Designing a minibinder for Caulobacter acyl carrier protein

Target, acyl carrier protein from Caulobacter: MPLEVIEGDCARLSPDGLAPDDPVVATVAAFVLQTLQPYAPAGQIVTPTTDITTDLHIDSLSVMNAVLDIEDRFDISVPLNRLAQFRTAEDLAAYIVSRLGKH

Starting binder: SKKEKEDKKEIKKLLKEAIKNKDDPEKPKKIFKELKKLAEEHKKSEKFLLDSMRYTFETYKEYINEEVPEELLEKFKDFFDFVRELAKKLRNQ

Every structure and binding effect here is a computer prediction, not a measurement.

Trial 1. Applied to the starting binder, our template, Glu46 to Pro and Arg54 to Glu are predicted to be neutral for binding. Both sit in helix 3. Glu46 only brushes target Asn65, so proline has little to lose. Arg54 rests against target Ser60, whereas glutamate grazes target Ser62 and Met64. Neither original side chain seems essential. The template stays.

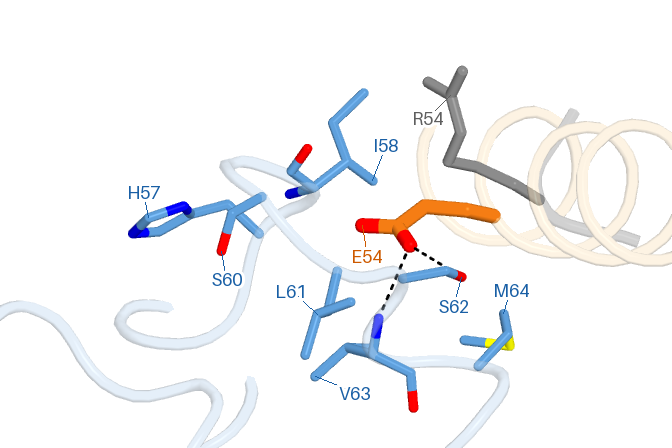
Arg54 to Glu near target Ser60, Ser62 and Met64, with the old side chain gray, the new one orange and target residues blue. Only one of the repeated predictions is pictured each time, with dashes for its possible hydrogen bonds; the text goes by what most predictions agree on, which may be fewer bonds.

Trial 2. Pro28 to Ser, Phe80 to Trp and Lys88 to Arg would seem to leave predicted affinity where it was. Position 28 lies outside the interface. In helix 4, Trp80 keeps the packing on target Met64, Leu80 and Leu83 and hydrogen-bonds to the target's Val78 backbone, but binder Arg84 loses its own bond there. Arg88 trades a salt bridge with target Glu71 for bridges with target Asp72 and Asp75. These look like even exchanges, and none is kept.

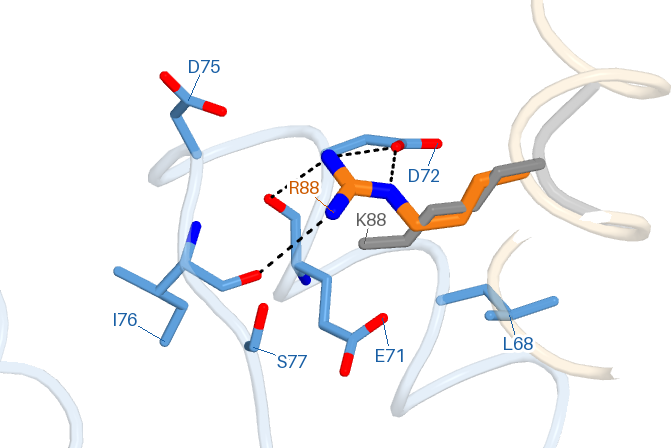
Lys88 to Arg beside target Glu71, Asp72, Asp75 and Ile76.

Trial 3. In the presence of Tyr60 to Leu and Lys77 to Leu, modelled binding appears diminished. Leu77 preserves the lysine's contacts with target Leu80 and Asn81. Binder Tyr60 spans target Leu80, Asn81 and Ala84, but leucine reaches only Leu80, suggesting that this patch needs a broader side chain. We keep the template.

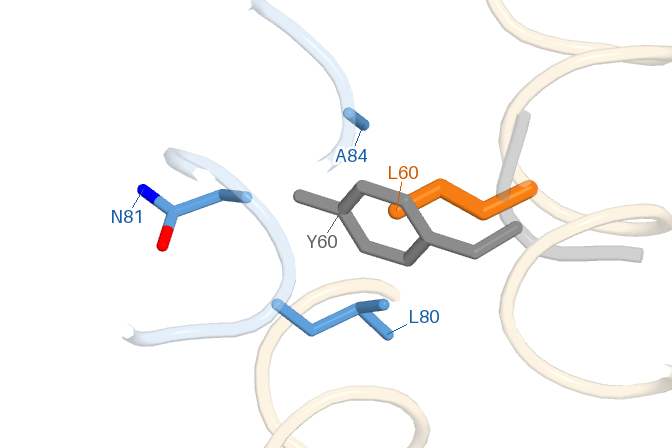
Tyr60 to Leu beside target Leu80, Asn81 and Ala84.

Trial 4. With Lys5 to Glu, Tyr60 to Phe and Phe76 to Trp in place, the target is predicted to be engaged better than by the template. Phe60 covers the same patch as tyrosine, Trp76 still just skims target Leu80, and position 5 is away from the interface. Binder Lys88 adds packing on target Leu68, but that also happens in trials 1 and 3, so the contacts offer no clear explanation. This becomes the template.

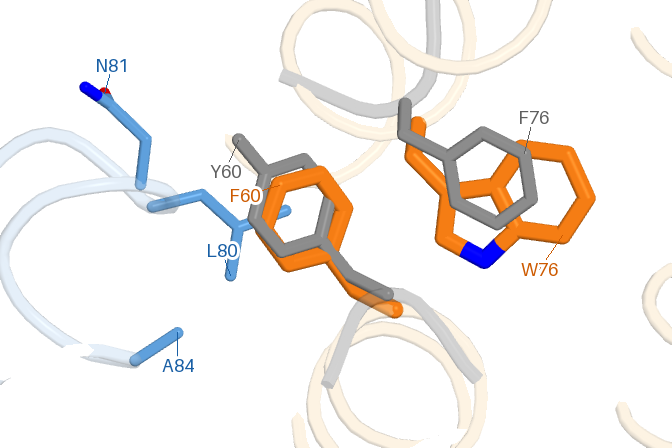
Tyr60 to Phe and Phe76 to Trp, with target Leu80, Asn81 and Ala84.

Trial 5. Together, Arg54 to Ala, Phe57 to Tyr and Lys77 to Glu are predicted to benefit binding. Ala54 still meets target Ser60, Tyr57 stays on target Met64, Leu80 and Leu83, and Glu77 stays on target Leu80. Each gives up some contact, so packing doesn't explain the gain. Shedding long, flexible, positive side chains might help, but no mutation is tested alone. All three carry forward.

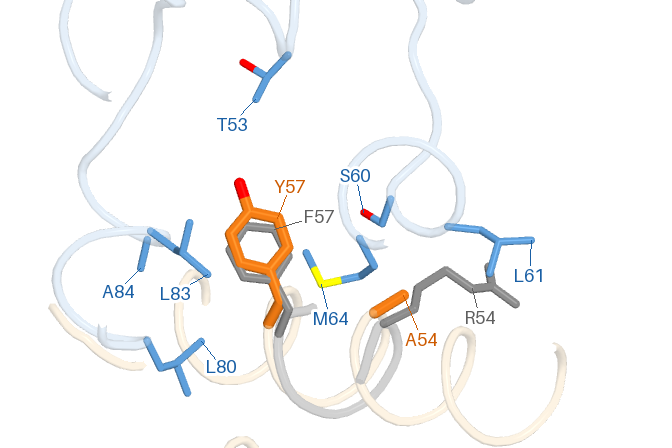
Phe57 to Tyr and Arg54 to Ala, with target Ser60, Leu61, Met64, Leu80 and Leu83.

Trial 6. It would seem that Leu50 to Ile and Arg91 to Leu leave computed affinity far lower, with no reliable placement on the target. In the template, Leu50 lies against target Met64 and Leu68. Arg91, in helix 4, hydrogen-bonds to target Asn65, packs on target Leu68 and forms a salt bridge with target Asp69. Leucine cannot supply those polar interactions, though isoleucine's branching may also hurt. Both are dropped.

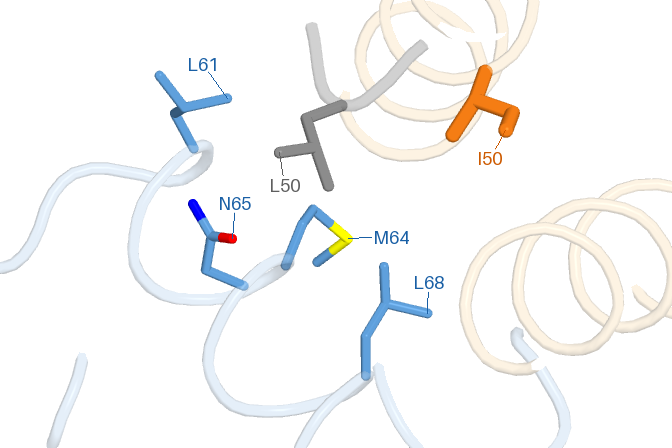
Leu50 to Ile, overlaid on the template's pose, with target Leu61, Met64, Asn65 and Leu68.

Trial 7. Given Glu58 to Leu and Arg91 to Ile, predicted binding appears greatly diminished, and the binder's position becomes uncertain. Glu58 hydrogen-bonds to target Ser60, so both mutations put hydrocarbon where the template has a polar anchor. Either loss could be responsible. The template stands.

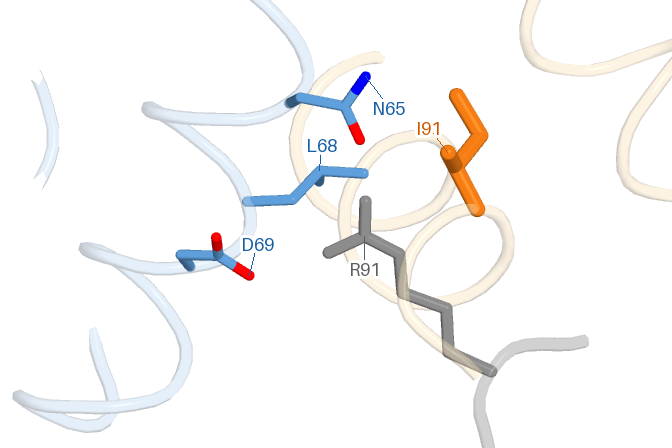
Arg91 to Ile, overlaid on the template's pose, with target Asn65, Leu68 and Asp69.

Trial 8. With Met53 to Phe, Glu77 to Lys and Arg91 to Ala, the target is engaged far worse in the model, and no convincing complex emerges. A rigid ring may fit poorly where flexible Met53 meets target Met64 and Leu68. Lys77 appears in earlier, well-placed designs, so suspicion falls more on that ring or on losing Arg91 again. Nothing is kept.

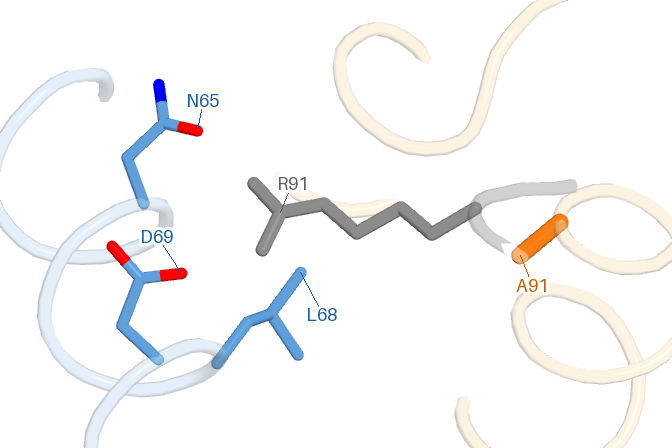
Arg91 to Ala, overlaid on the template's pose, with target Asn65, Leu68 and Asp69.

Trial 9. Applied to this binder, Ala54 to Gly and Phe80 to Asn are predicted to be severely detrimental, leaving no dependable binding mode. Binder Phe80 covers target Met64, Leu80 and Leu83, a greasy surface ill suited to small, polar asparagine. Glycine removes the methyl facing target Ser60 and may loosen helix 3. We discard both.

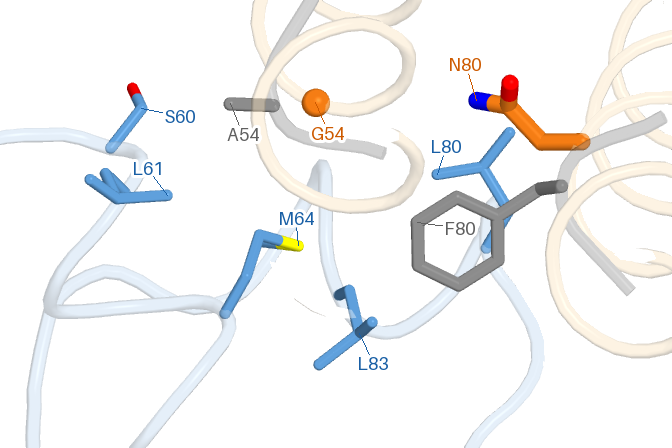
Phe80 to Asn and Ala54 to Gly, overlaid on the template's pose, with target Ser60, Met64, Leu80 and Leu83.

Trial 10. Phe60 to Tyr and Arg84 to Lys would seem to leave predicted affinity higher. The restored tyrosine covers the same target residues as phenylalanine. Binder Lys84 lets go of target Ser77 but retains the packing on target Leu68, the salt bridge with target Glu71 and the bond to the target's Val78 backbone. Binder Tyr57 now reaches target Ser60, and binder Glu77 target Asn81, while Leu50 and Met53 lose some packing. The binder may simply seat better. This is our new template.

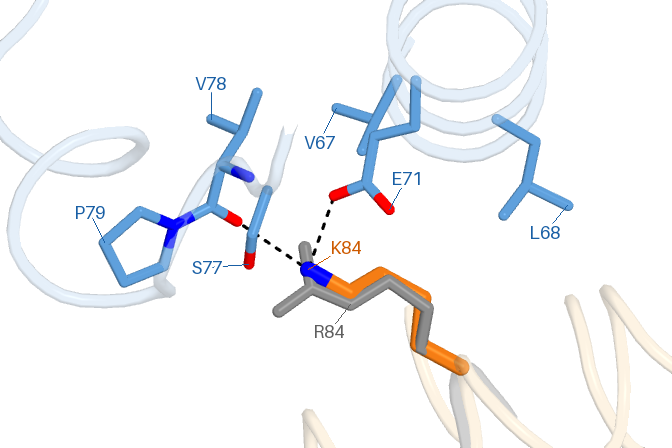
Arg84 to Lys among target Leu68, Glu71, Ser77 and Val78.

Trial 11. In the presence of Leu50 to Ser and Lys61 to Asn, computed binding appears weaker. Binder position 61 only grazes target Ala84 either way. Ser50 gains a hydrogen bond to target Asn65 but gives up the packing on target Leu61, and binder Tyr57 slips off target Ser60 and Val63. The new bond probably doesn't repay the lost packing. The template stays.

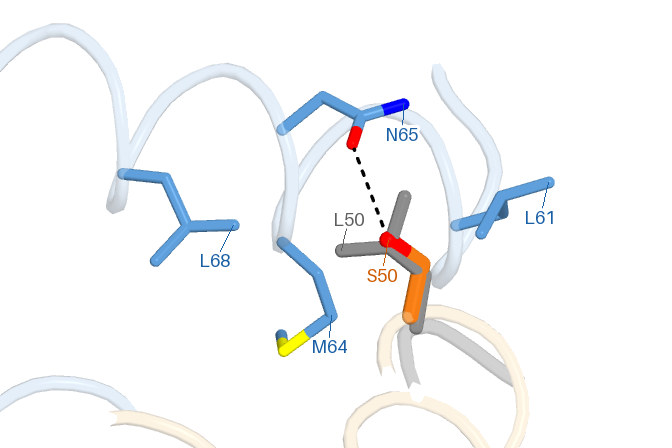
Leu50 to Ser near target Leu61, Met64 and Asn65.

Trial 12. With Tyr57 to Phe, Phe80 to Trp and Lys88 to His in place, the target is predicted to be engaged about as well as by the template. Phe57 swaps target Ser60 and Val63 for target Ala84. Trp80 adds target Pro79 and the bond to the target's Val78 backbone. His88 replaces the salt bridge with hydrogen bonds to target Glu71 and Asp72. Gains and losses seem to cancel, and we keep the template.

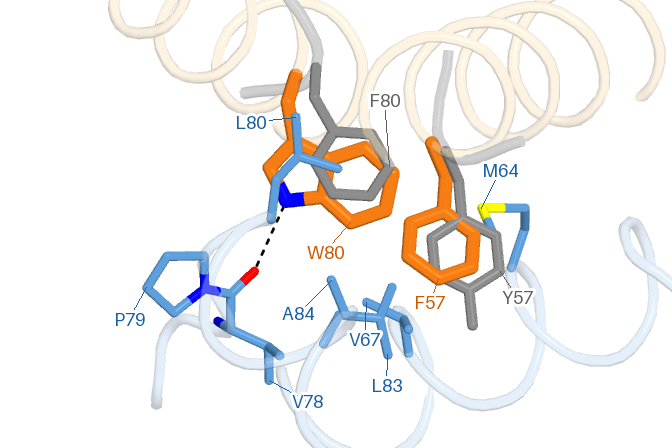
Tyr57 to Phe and Phe80 to Trp, with target Met64, Val78, Pro79, Leu80, Leu83 and Ala84.

Trial 13. Tyr60 to Arg, Glu77 to Asp and Lys84 to Arg are together predicted to be detrimental to binding. Binder Arg60 and Arg84 keep their predecessors' partners, whereas the shorter Asp77 hardly reaches target Leu80 and Asn81. That lost reach may matter, as may losing the ring at binder position 60. None carries forward.

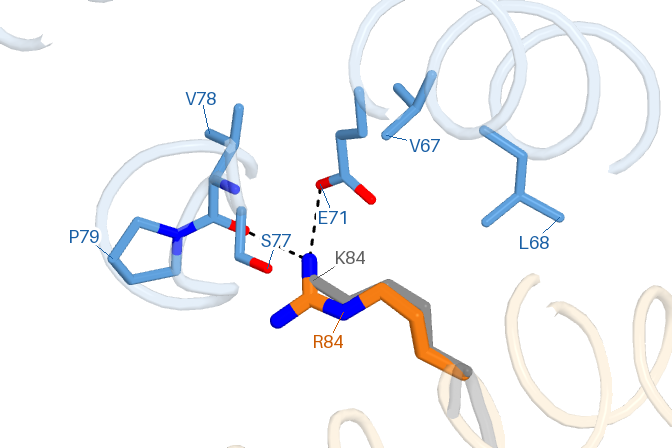
Lys84 to Arg beside target Leu68, Glu71 and Val78.

Trial 14. It would seem that Glu58 to Pro, Tyr60 to Trp and Ala87 to Arg leave modelled affinity much lower, with no trustworthy fit. Proline removes the hydrogen bond to target Ser60 and probably distorts helix 3. Tryptophan could crowd target Leu80 and Asn81, and arginine adds bulk where alanine just brushes target Leu68. All are dropped.

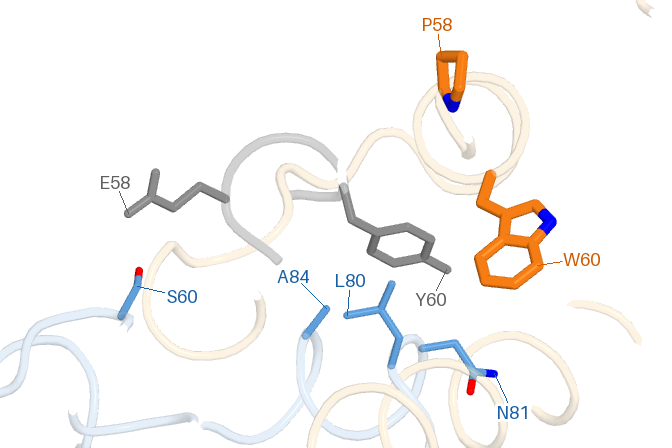
Tyr60 to Trp and Glu58 to Pro, overlaid on the template's pose, with target Ser60, Leu80, Asn81 and Ala84.

Trial 15. Under Met53 to Val, Ala54 to Leu and Lys61 to Trp, predicted binding appears sharply diminished, and the complex is poorly defined. Valine may fall short of target Met64, which Met53 touches. Leu54 and Trp61 add hydrophobic bulk near target Ser60 and Ala84, respectively. Since arginine fits at 54 in earlier designs, size alone is an unlikely cause there. The template stands.

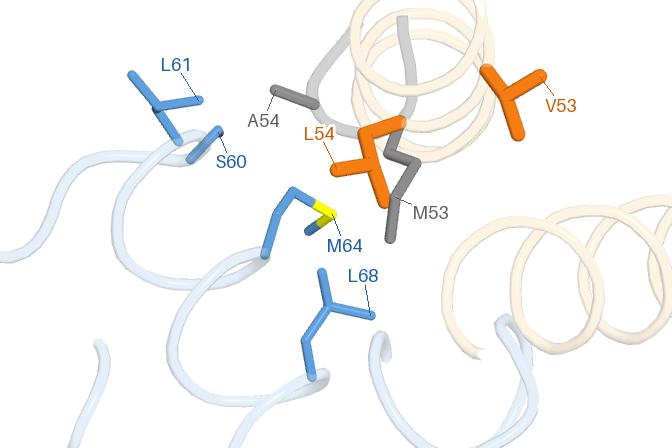
Ala54 to Leu and Met53 to Val, overlaid on the template's pose, with target Ser60, Leu61, Met64 and Leu68.

Trial 16. With Ala54 to Val, Tyr60 to Arg and Arg91 to Lys, the target is engaged far worse in the prediction, with no settled orientation. Binder Arg60 still docks in trial 13, which points toward the other mutations. Valine is a poor helix former, and lysine keeps the charge but may not bridge target Asn65 and Asp69 as arginine's broad tip does. We keep none.

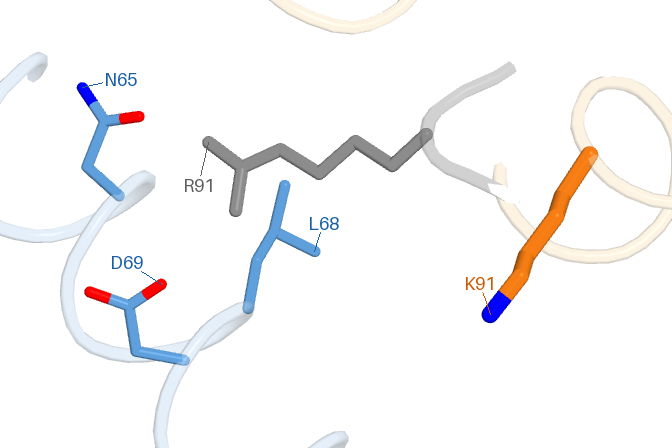
Arg91 to Lys, overlaid on the template's pose, with target Asn65, Leu68 and Asp69.

Trial 17. Applied to this binder, Ala54 to Asn, Phe80 to Trp and Lys84 to Phe are predicted to be strongly detrimental. Asn54 adds a hydrogen bond to target Ser60, and Trp80 sits as it does in the neutral trial 12. Phe84 still packs on target Leu68 and Glu71, but loses the salt bridge and the bond to the target's Val78 backbone. That makes it the likeliest cause, and the template stays.

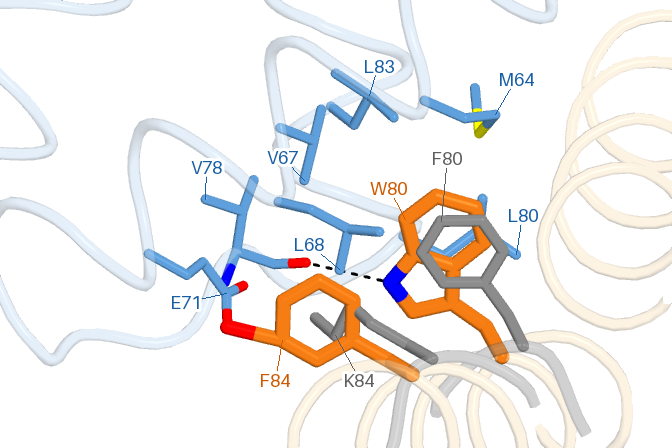
Phe80 to Trp and Lys84 to Phe, with target Met64, Leu68, Glu71, Val78, Leu80 and Leu83.

The best design comes from trial 10 and is predicted to bind far better than the start, through a confidently modelled interface. It carries Lys5 to Glu, Arg54 to Ala, Phe57 to Tyr, Phe76 to Trp, Lys77 to Glu and Arg84 to Lys.

Final binder: SKKEEEDKKEIKKLLKEAIKNKDDPEKPKKIFKELKKLAEEHKKSEKFLLDSMAYTYETYKEYINEEVPEELLEKWEDFFDFVKELAKKLRNQ

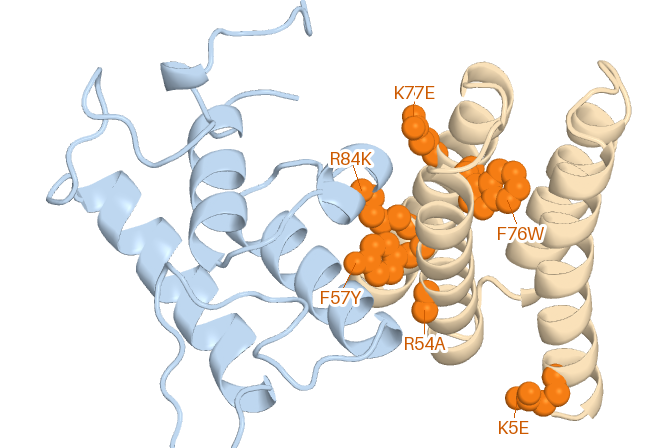
The final complex, with the target pale blue, the binder pale orange and side chains that differ from the start as orange spheres.

So what does this target want? The predictions favor aromatic rings at binder positions 57 and 80, over target Met64, Leu80 and Leu83, and tyrosine or phenylalanine at 60, across target Leu80, Asn81 and Ala84. Binder Leu50 and Met53 extend the hydrophobic face, Ala54 suffices beside target Ser60, and position 77 seems to need enough length to reach target Leu80.

Around this core, the predictions favor polar anchors: binder Glu58 for target Ser60, a positive side chain at 84 for target Glu71 and the Val78 backbone, and Arg91 for target Asn65 and Asp69. Binder position 88 seems more forgiving, accepting lysine, arginine or histidine. Every variant replacing Glu58 or Arg91 fares far worse, though always with other mutations present. The models argue against making these anchors hydrophobic, putting small polar residues at 50 or 80, and placing glycine or proline in the middle of helix 3.